The target is the protein-export chaperone SecB from Enterococcus: MDTAPIYFQGYKINSIKYETSDTDVELTEDYKPEIEFGIDEKFEKGTVKITSVMNTANRQITITVSGVFKINKNYTDDKKEILNFLGLNGSAILLPYVRAIVSMLTTLDSNQAIVLPTINVMDLLNQE

The starting nanobody, numbered sequentially along its chain, is: QVQLQESGGGLVQAGGSLRLSCAASGGDTDFGAMAWFRQAPGKAREFAAGIDSFNGRTDYEDSVKGRFTISRDNAKNTMYLQMNSLKPEDTAVYYCAASTIWQYNTRLSRIKYDYWGKGTQVTVSS

Computed backbone of the complex, before any changes:
């Protein structure tokens, strides 16, 4: 029995931009990922894309990750409600993967991993 | 085919007010965001104000904050720009724009806008 509005189908890394500089860059103080999402015309698939910028020492790292979700039309067929589930629950599912990728990347040429903070998606939605 | 039509432009004295409207019709008008851009004579078109459909968040260019208010009536598929305390430097063609991208925590000036109106002239005399 299907009891969830969306089902995570997997993710992919769209891009990693990793730049070094001869000068120090300012560390990222507030982690505020940018989030885009949408559904197809048949309301069968949803996509969530997260873009994160992370600065550490003399590194600037930009990561874009997309998650694909199956939409349970038996749970809801209202477009606005589906978009709410993707934006909220879809983002919450995908963010830990972004955090893990950043952690791994920051250990590749340094002895200190950077672990991004846990994000409350409702706080992101309510920022005005 | 989606169409955006601006109205409400005109000539107004400095310190005055105007309310611009942008009506959306034709095709799928369920946009993720809508915005007003403006283009002053001899300048590039630039973002003025935007409104997000997901949670109603608004963004404003610094020079219009506190003077302009963007709003949207989803039942009428119409976006509004209330422009108060107008200055001669607000003189421009104002363009309505709409995006199919749904987002949050993203600056509305940086997203891609898929549909554009033809513009309405706003002229503020001193």
């Amino acid at each position: 029995m299907d009891t969830a509005p969306i089902y995570f189908q997997g993710y992919k890394i769209n891009s990693i931009k990793y730049e070094t500089s001869d000068t120090d860059v300012e560390l990222t103080e507030d982690y505020k990922p940018e989030i885009e999402f949408g559904i197809d015309e048949k309301f069968e698939k949803g996509t969530v894309k997260i873009t994160s910028v992370m600065n550490t020492a003399n590194r600037q790292i930009t990561i874009t990750v997309s998650g694909v979700f199956k939409i349970n039309k038996n749970y809801t067929d209202d477009k606005k409600e589906i978009l709410n589930f993707l934006g909220l629950n879809g983002s919450a599912i995908l963010l830990p993967y972004v955090r893990a990728i950043v952690s791994m990347l920051t250990t590749l040429d340094s002895n200190q991993a950077i672990v991004l903070p846990t994000i409350n998606v409702m706080d992101l939605l309510n920022q005005e | 085919q989606v169409q955006l039509q601006e109205s409400g432009g005109g000539l107004v004295q400095a310190g005055g007010s105007l309310r611009l409207s942008c009506a959306a019709s034709g095709g799928d008008t369920d946009f993720g965001a809508m915005a007003w851009f403006r283009q002053a004579p001899g300048k590039a078109r630039e973002f003025a104000a935007g409104i997000d459909s997901f949670n109603g968040r608004t963004d404003y260019e610094d020079s219009v904050k506190g003077r302009f208010t963007i709003s949207r009536d989803n039942a009428k598929n119409t976006m509004y720009l209330q422009m108060n305390s107008l200055k001669p430097e607000d003189t421009a063609v104002y363009y309505c724009a709409a995006s199919t991208i749904w987002q949050y925590n993203t600056r509305l000036s940086r997203i891609k806008y898929d549909y554009w109106g033809k513009g309405t002239q706003v002229t503020v005399s001193s």

All structures and binding outcomes here are computed predictions, not measurements.

Problem. How does the starting nanobody, the first parent, respond to F54→M, Y104→N, N105→Q and T106→S?

Solution. The variant is predicted to bind far worse, with no reliable placement on the target. In the parent, Y104 in CDR3 touches target I35, F37, G87, V121, L124 and L125, while F54 in CDR2 meets target F37, N84 and L125. Removing both rings probably leaves this largely hydrophobic surface poorly covered.

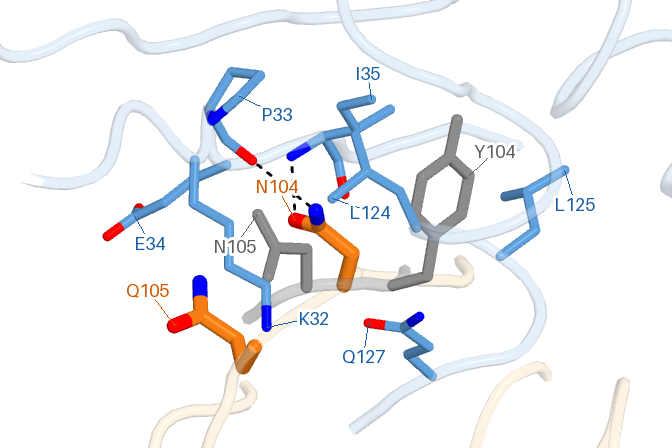
Y104→N and N105→Q are shown near target K32, P33 and I35, with old side chains gray, new ones orange and target residues blue. Each close-up shows one of several predicted models, with close polar atoms joined by dashes; the text follows the consensus of the predictions, so the two can differ.

Problem. What happens with D28→T and Y104→W?

Solution. The pair is predicted to be deleterious. Binder position 28 loses its salt bridge to target K79. W104 moves its backbone pairing from target I35 to F37 and lacks tyrosine's hydrogen bonds to target G87 and S91. Binder F54 also leaves target F37 and L125, suggesting that the larger ring disturbs neighboring packing.

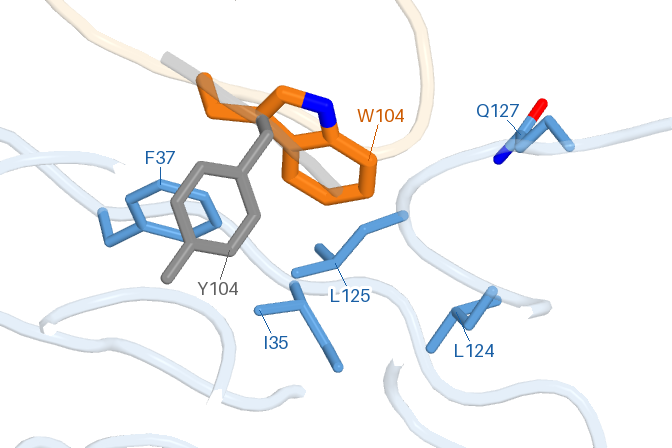
Y104→W is shown near target I35, F37 and L125, with the old binder laid onto the new pose.

Problem. What do F54→E and N105→P do?

Solution. They are predicted to destabilize the complex greatly, leaving its geometry uncertain. Glutamate would put a charge beside hydrophobic target F37 and L125, and proline cannot donate asparagine's hydrogen bonds to the backbone of target K32 and P33. Either could be responsible.

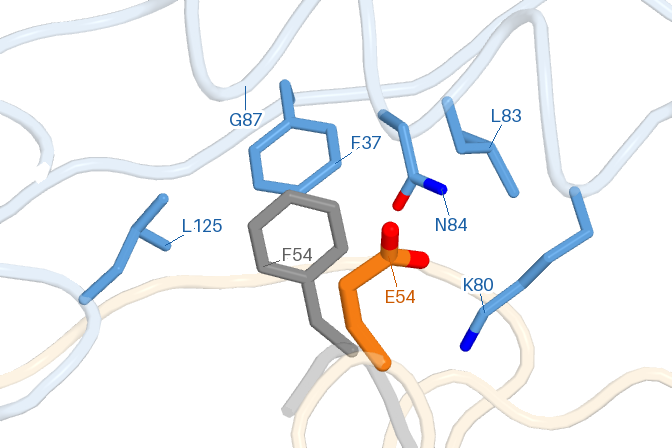
F54→E is shown near target F37, N84 and L125, with the variant laid onto the parent's pose.

Problem. How does a variant with D28→E, D30→N, W102→L and R110→K compare?

Solution. It is predicted to bind much worse, and no dependable structure emerges. The parent's W102 rests against target F37 and L83, which a smaller leucine may cover poorly. The other mutations alter the salt-bridge partners of target K79 and E34, with D30→N removing a charge outright.

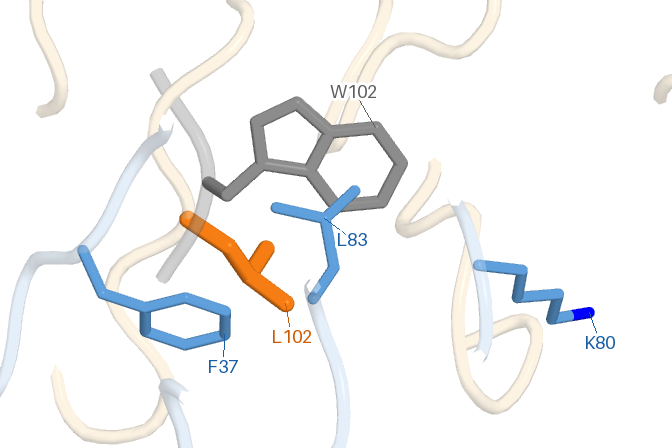
W102→L is shown beside target F37, K80 and L83.

Problem. What follows from D30→G, F54→L, Y104→F and N105→S?

Solution. The set is predicted to be strongly deleterious. It removes an acid paired with target K79, shortens a hydrogen-bonding side chain and trims two residues lying against target F37. These losses may add up, but the new contacts cannot be reliably modelled.

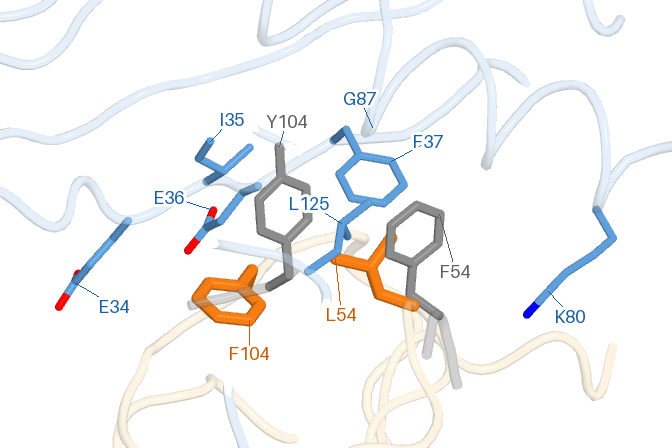
Y104→F and F54→L are shown near target I35, F37 and L125, with the variant laid onto the parent's pose.

Problem. What is the effect of F54→V with Y104→R?

Solution. The variant is predicted to bind far worse and has no convincing bound arrangement. Valine has less reach than phenylalanine, and arginine brings charge to target I35, F37 and L125, so both plausibly suit this nonpolar patch poorly.

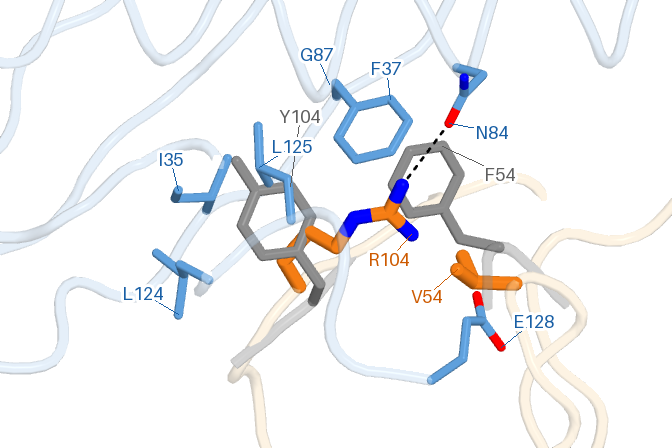
Y104→R and F54→V are shown near target I35, F37 and L125.

Problem. How do D30→P, R57→S, I101→N and Y104→D fare?

Solution. They are predicted to destabilize the complex severely, and the binder's position is unresolved. Burying aspartate in tyrosine's hydrophobic site is probably costly, although the other mutations also endanger contacts with target K79, E128 and E36.

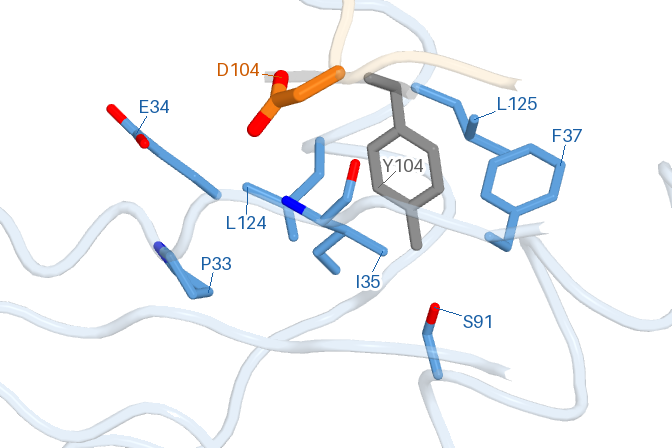
Y104→D is shown near target I35, F37 and S91, with the variant laid onto the parent's pose.

Problem. What if F54→L and Y104→F come with N55→P and R110→Y?

Solution. This variant is predicted to bind worse. Binder L54 loses target F37, while F104 stays in the hydrophobic patch without the hydrogen bonds to target G87 and S91. Binder P55 touches target L125 instead of hydrogen-bonding to its backbone, and Y110 gives up the salt bridge to target E34. The remaining packing apparently cannot offset these losses.

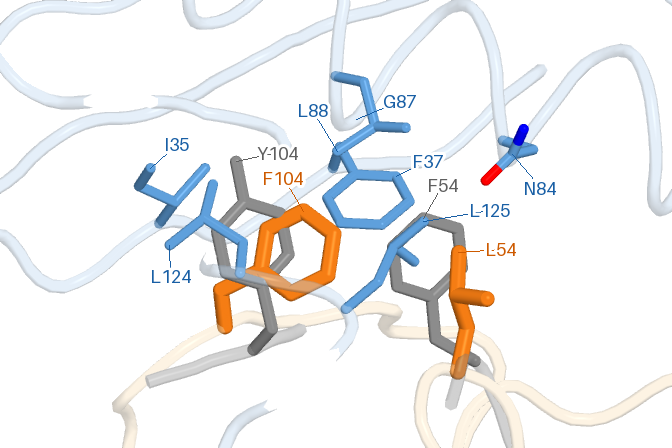
Y104→F and F54→L are shown near target F37, G87, L88 and L125.

Problem. What results from D28→W and W102→L?

Solution. The mutations are predicted to be highly deleterious, yielding no trustworthy pose. One removes a charge partner for target K79, and the other shrinks the surface offered to target F37 and L83. Both variants containing W102→L fare badly, suggesting that the ring matters, though neither isolates it.

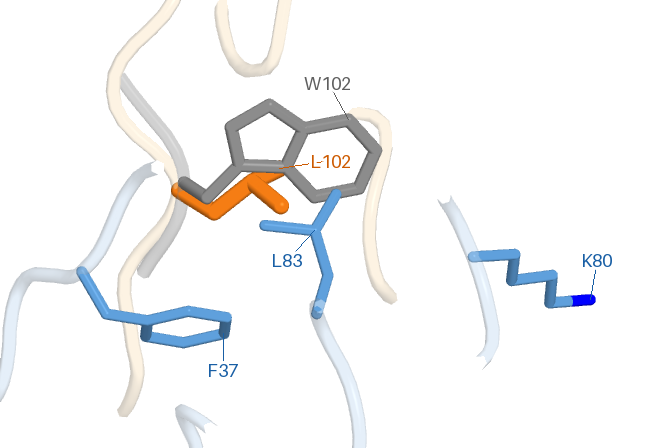
W102→L is shown with target F37, K80 and L83.

Problem. How does the parent respond to D30→N and Q103→K?

Solution. The variant is predicted to bind far worse and cannot be placed with confidence. Lysine might have attracted target E36, which binder Q103 touches, but asparagine forfeits the salt bridge to target K79. These contacts do not fully explain so large a drop.

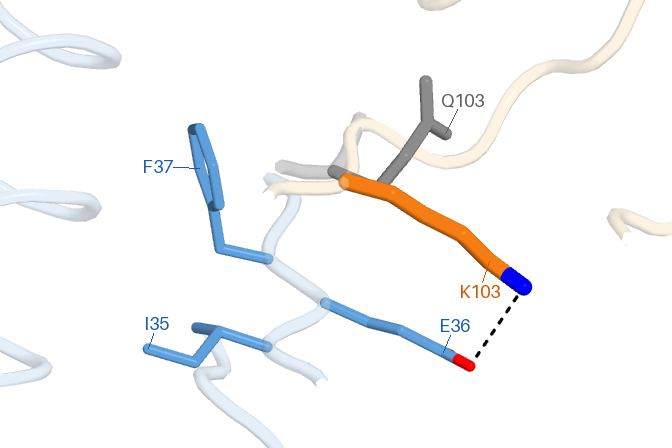
Q103→K is shown beside target I35, E36 and F37.

Problem. What happens with T100→R and N105→T?

Solution. The variant is predicted to bind far better and becomes the parent. Binder T100 has no stable contact, whereas R100 forms a salt bridge with target E41. Binder position 105 releases the backbone of target K32 and P33 and only grazes E36.

The binder shifts along the target's strand: W102 now pairs its backbone with target I39 instead of F37, and Y104 with target F37 instead of I35. Binder I101 reaches target E41, and F54 trades target L125 for L83. The links from binder D28 to target K79 and binder N55 to target L125 disappear. A new charge pair and a released anchor may jointly favor this alignment.

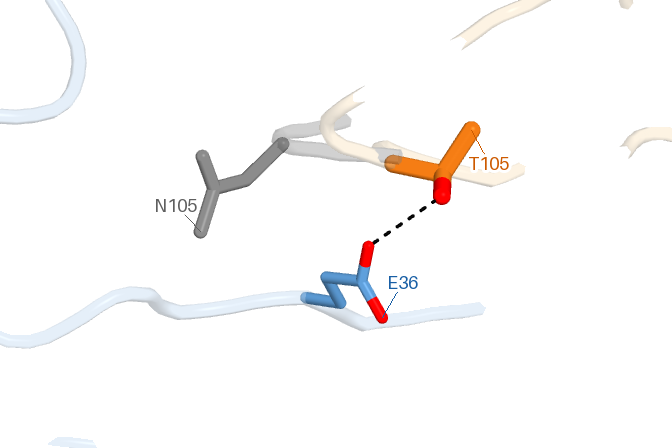
N105→T is shown near target E36, with the old binder laid onto the new pose.

Problem. On this parent, what do D52→L, F54→Y, I101→D and W102→Y do?

Solution. They are predicted to destabilize the complex. Binder D101 puts a negative charge near target E41, and the R100 salt bridge is lost, making repulsion a likely cause. Binder T106 also loses its hydrogen bonds to target E36. New bonds from binder Y54 to target N84 and binder R110 to target E34 do not compensate. Y102 retains backbone pairing with target I39, and position 52 makes no lasting contact either way.

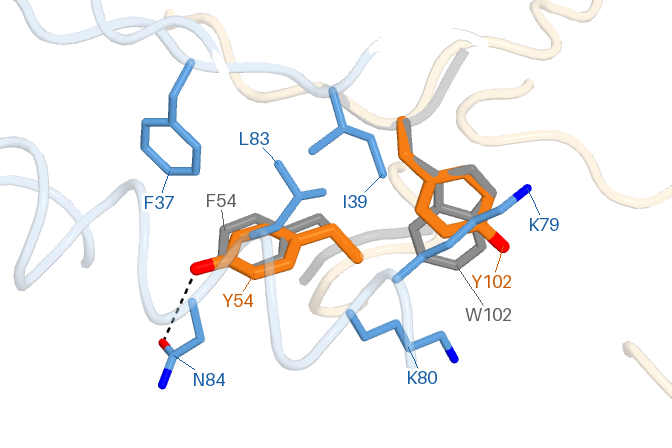
W102→Y and F54→Y are shown near target I39, K79, L83 and N84.

Problem. What is the effect of R57→V and Y104→D?

Solution. They are predicted to be severely deleterious, with no credible bound structure. Binder R57 only brushes target E128, whereas Y104 lies against target F37 and L125. Replacing that ring with a short acid is therefore the likelier cause.

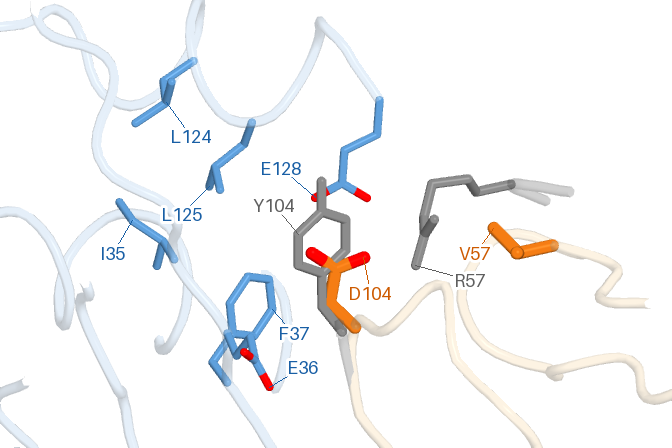
Y104→D and R57→V are shown near target F37, L125 and E128.

Problem. How do F54→Y, I101→L, T106→K and K112→R fare?

Solution. They are predicted to stabilize the complex, and all four pass into the new parent. Binder Y54 keeps its packing and adds a hydrogen bond to target N84. R112 forms a salt bridge with target E41 that lysine did not, while L101 preserves contact there. Binder K106 keeps only a backbone hydrogen bond to target E36, losing threonine's other contacts with target E34 and E36. The added bonds plausibly outweigh that loss.

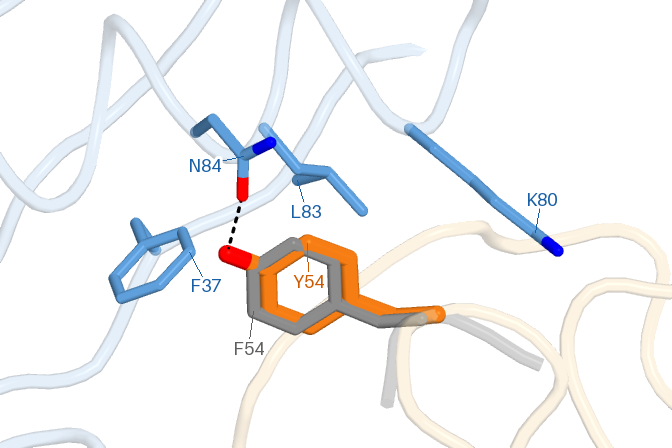
F54→Y is shown among target F37, K80, L83 and N84.

Problem. What follows from Y54→W and T105→K?

Solution. The pair is predicted to be neutral, so the parent stays. Binder W54 retains tyrosine's contacts and adds a hydrogen bond to the backbone of target K80. Binder K105 settles against target E36, but K106 loses its bond there, so gains and losses may cancel.

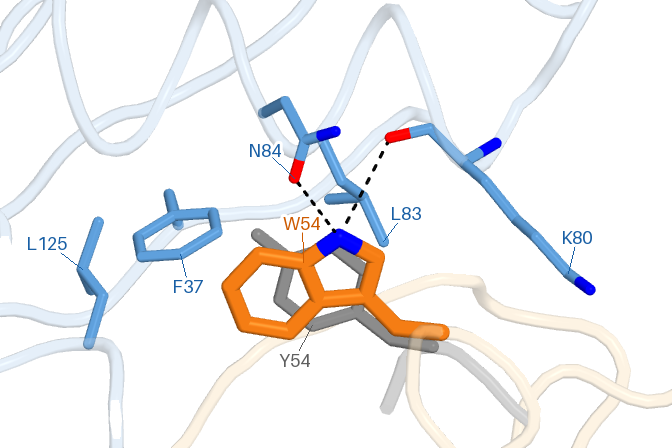
Y54→W is shown among target F37, K80, L83 and N84.

The best design carries F54→Y, T100→R, I101→L, N105→T, T106→K and K112→R, and is predicted to bind far better than the start: QVQLQESGGGLVQAGGSLRLSCAASGGDTDFGAMAWFRQAPGKAREFAAGIDSYNGRTDYEDSVKGRFTISRDNAKNTMYLQMNSLKPEDTAVYYCAASRLWQYTKRLSRIRYDYWGKGTQVTVSS

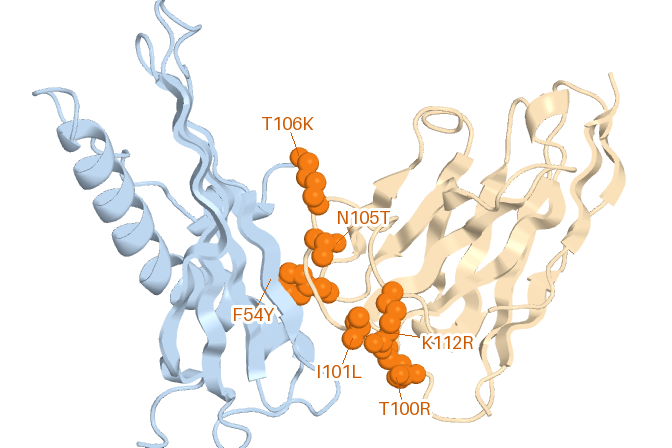
The final complex is shown with the target pale blue, the binder pale orange and side chains that differ from the start as orange spheres.

The predictions favor a CDR3 whose backbone pairs with the target's strand at F37 and I39, with Y104 covering target F37 and L125, and W102 against target K79, K80 and L83. At binder position 54, they favor an aromatic ring that can hydrogen-bond to target N84. Around this core, they favor complementary charges: arginines at 100 and 112 for target E41, an uncharged side chain at 101, and aspartate at 30 for target K79. They disfavor an acid beside target E41 and small or charged replacements for the rings at 54, 102 and 104, although each preference is inferred from mutations made in combination.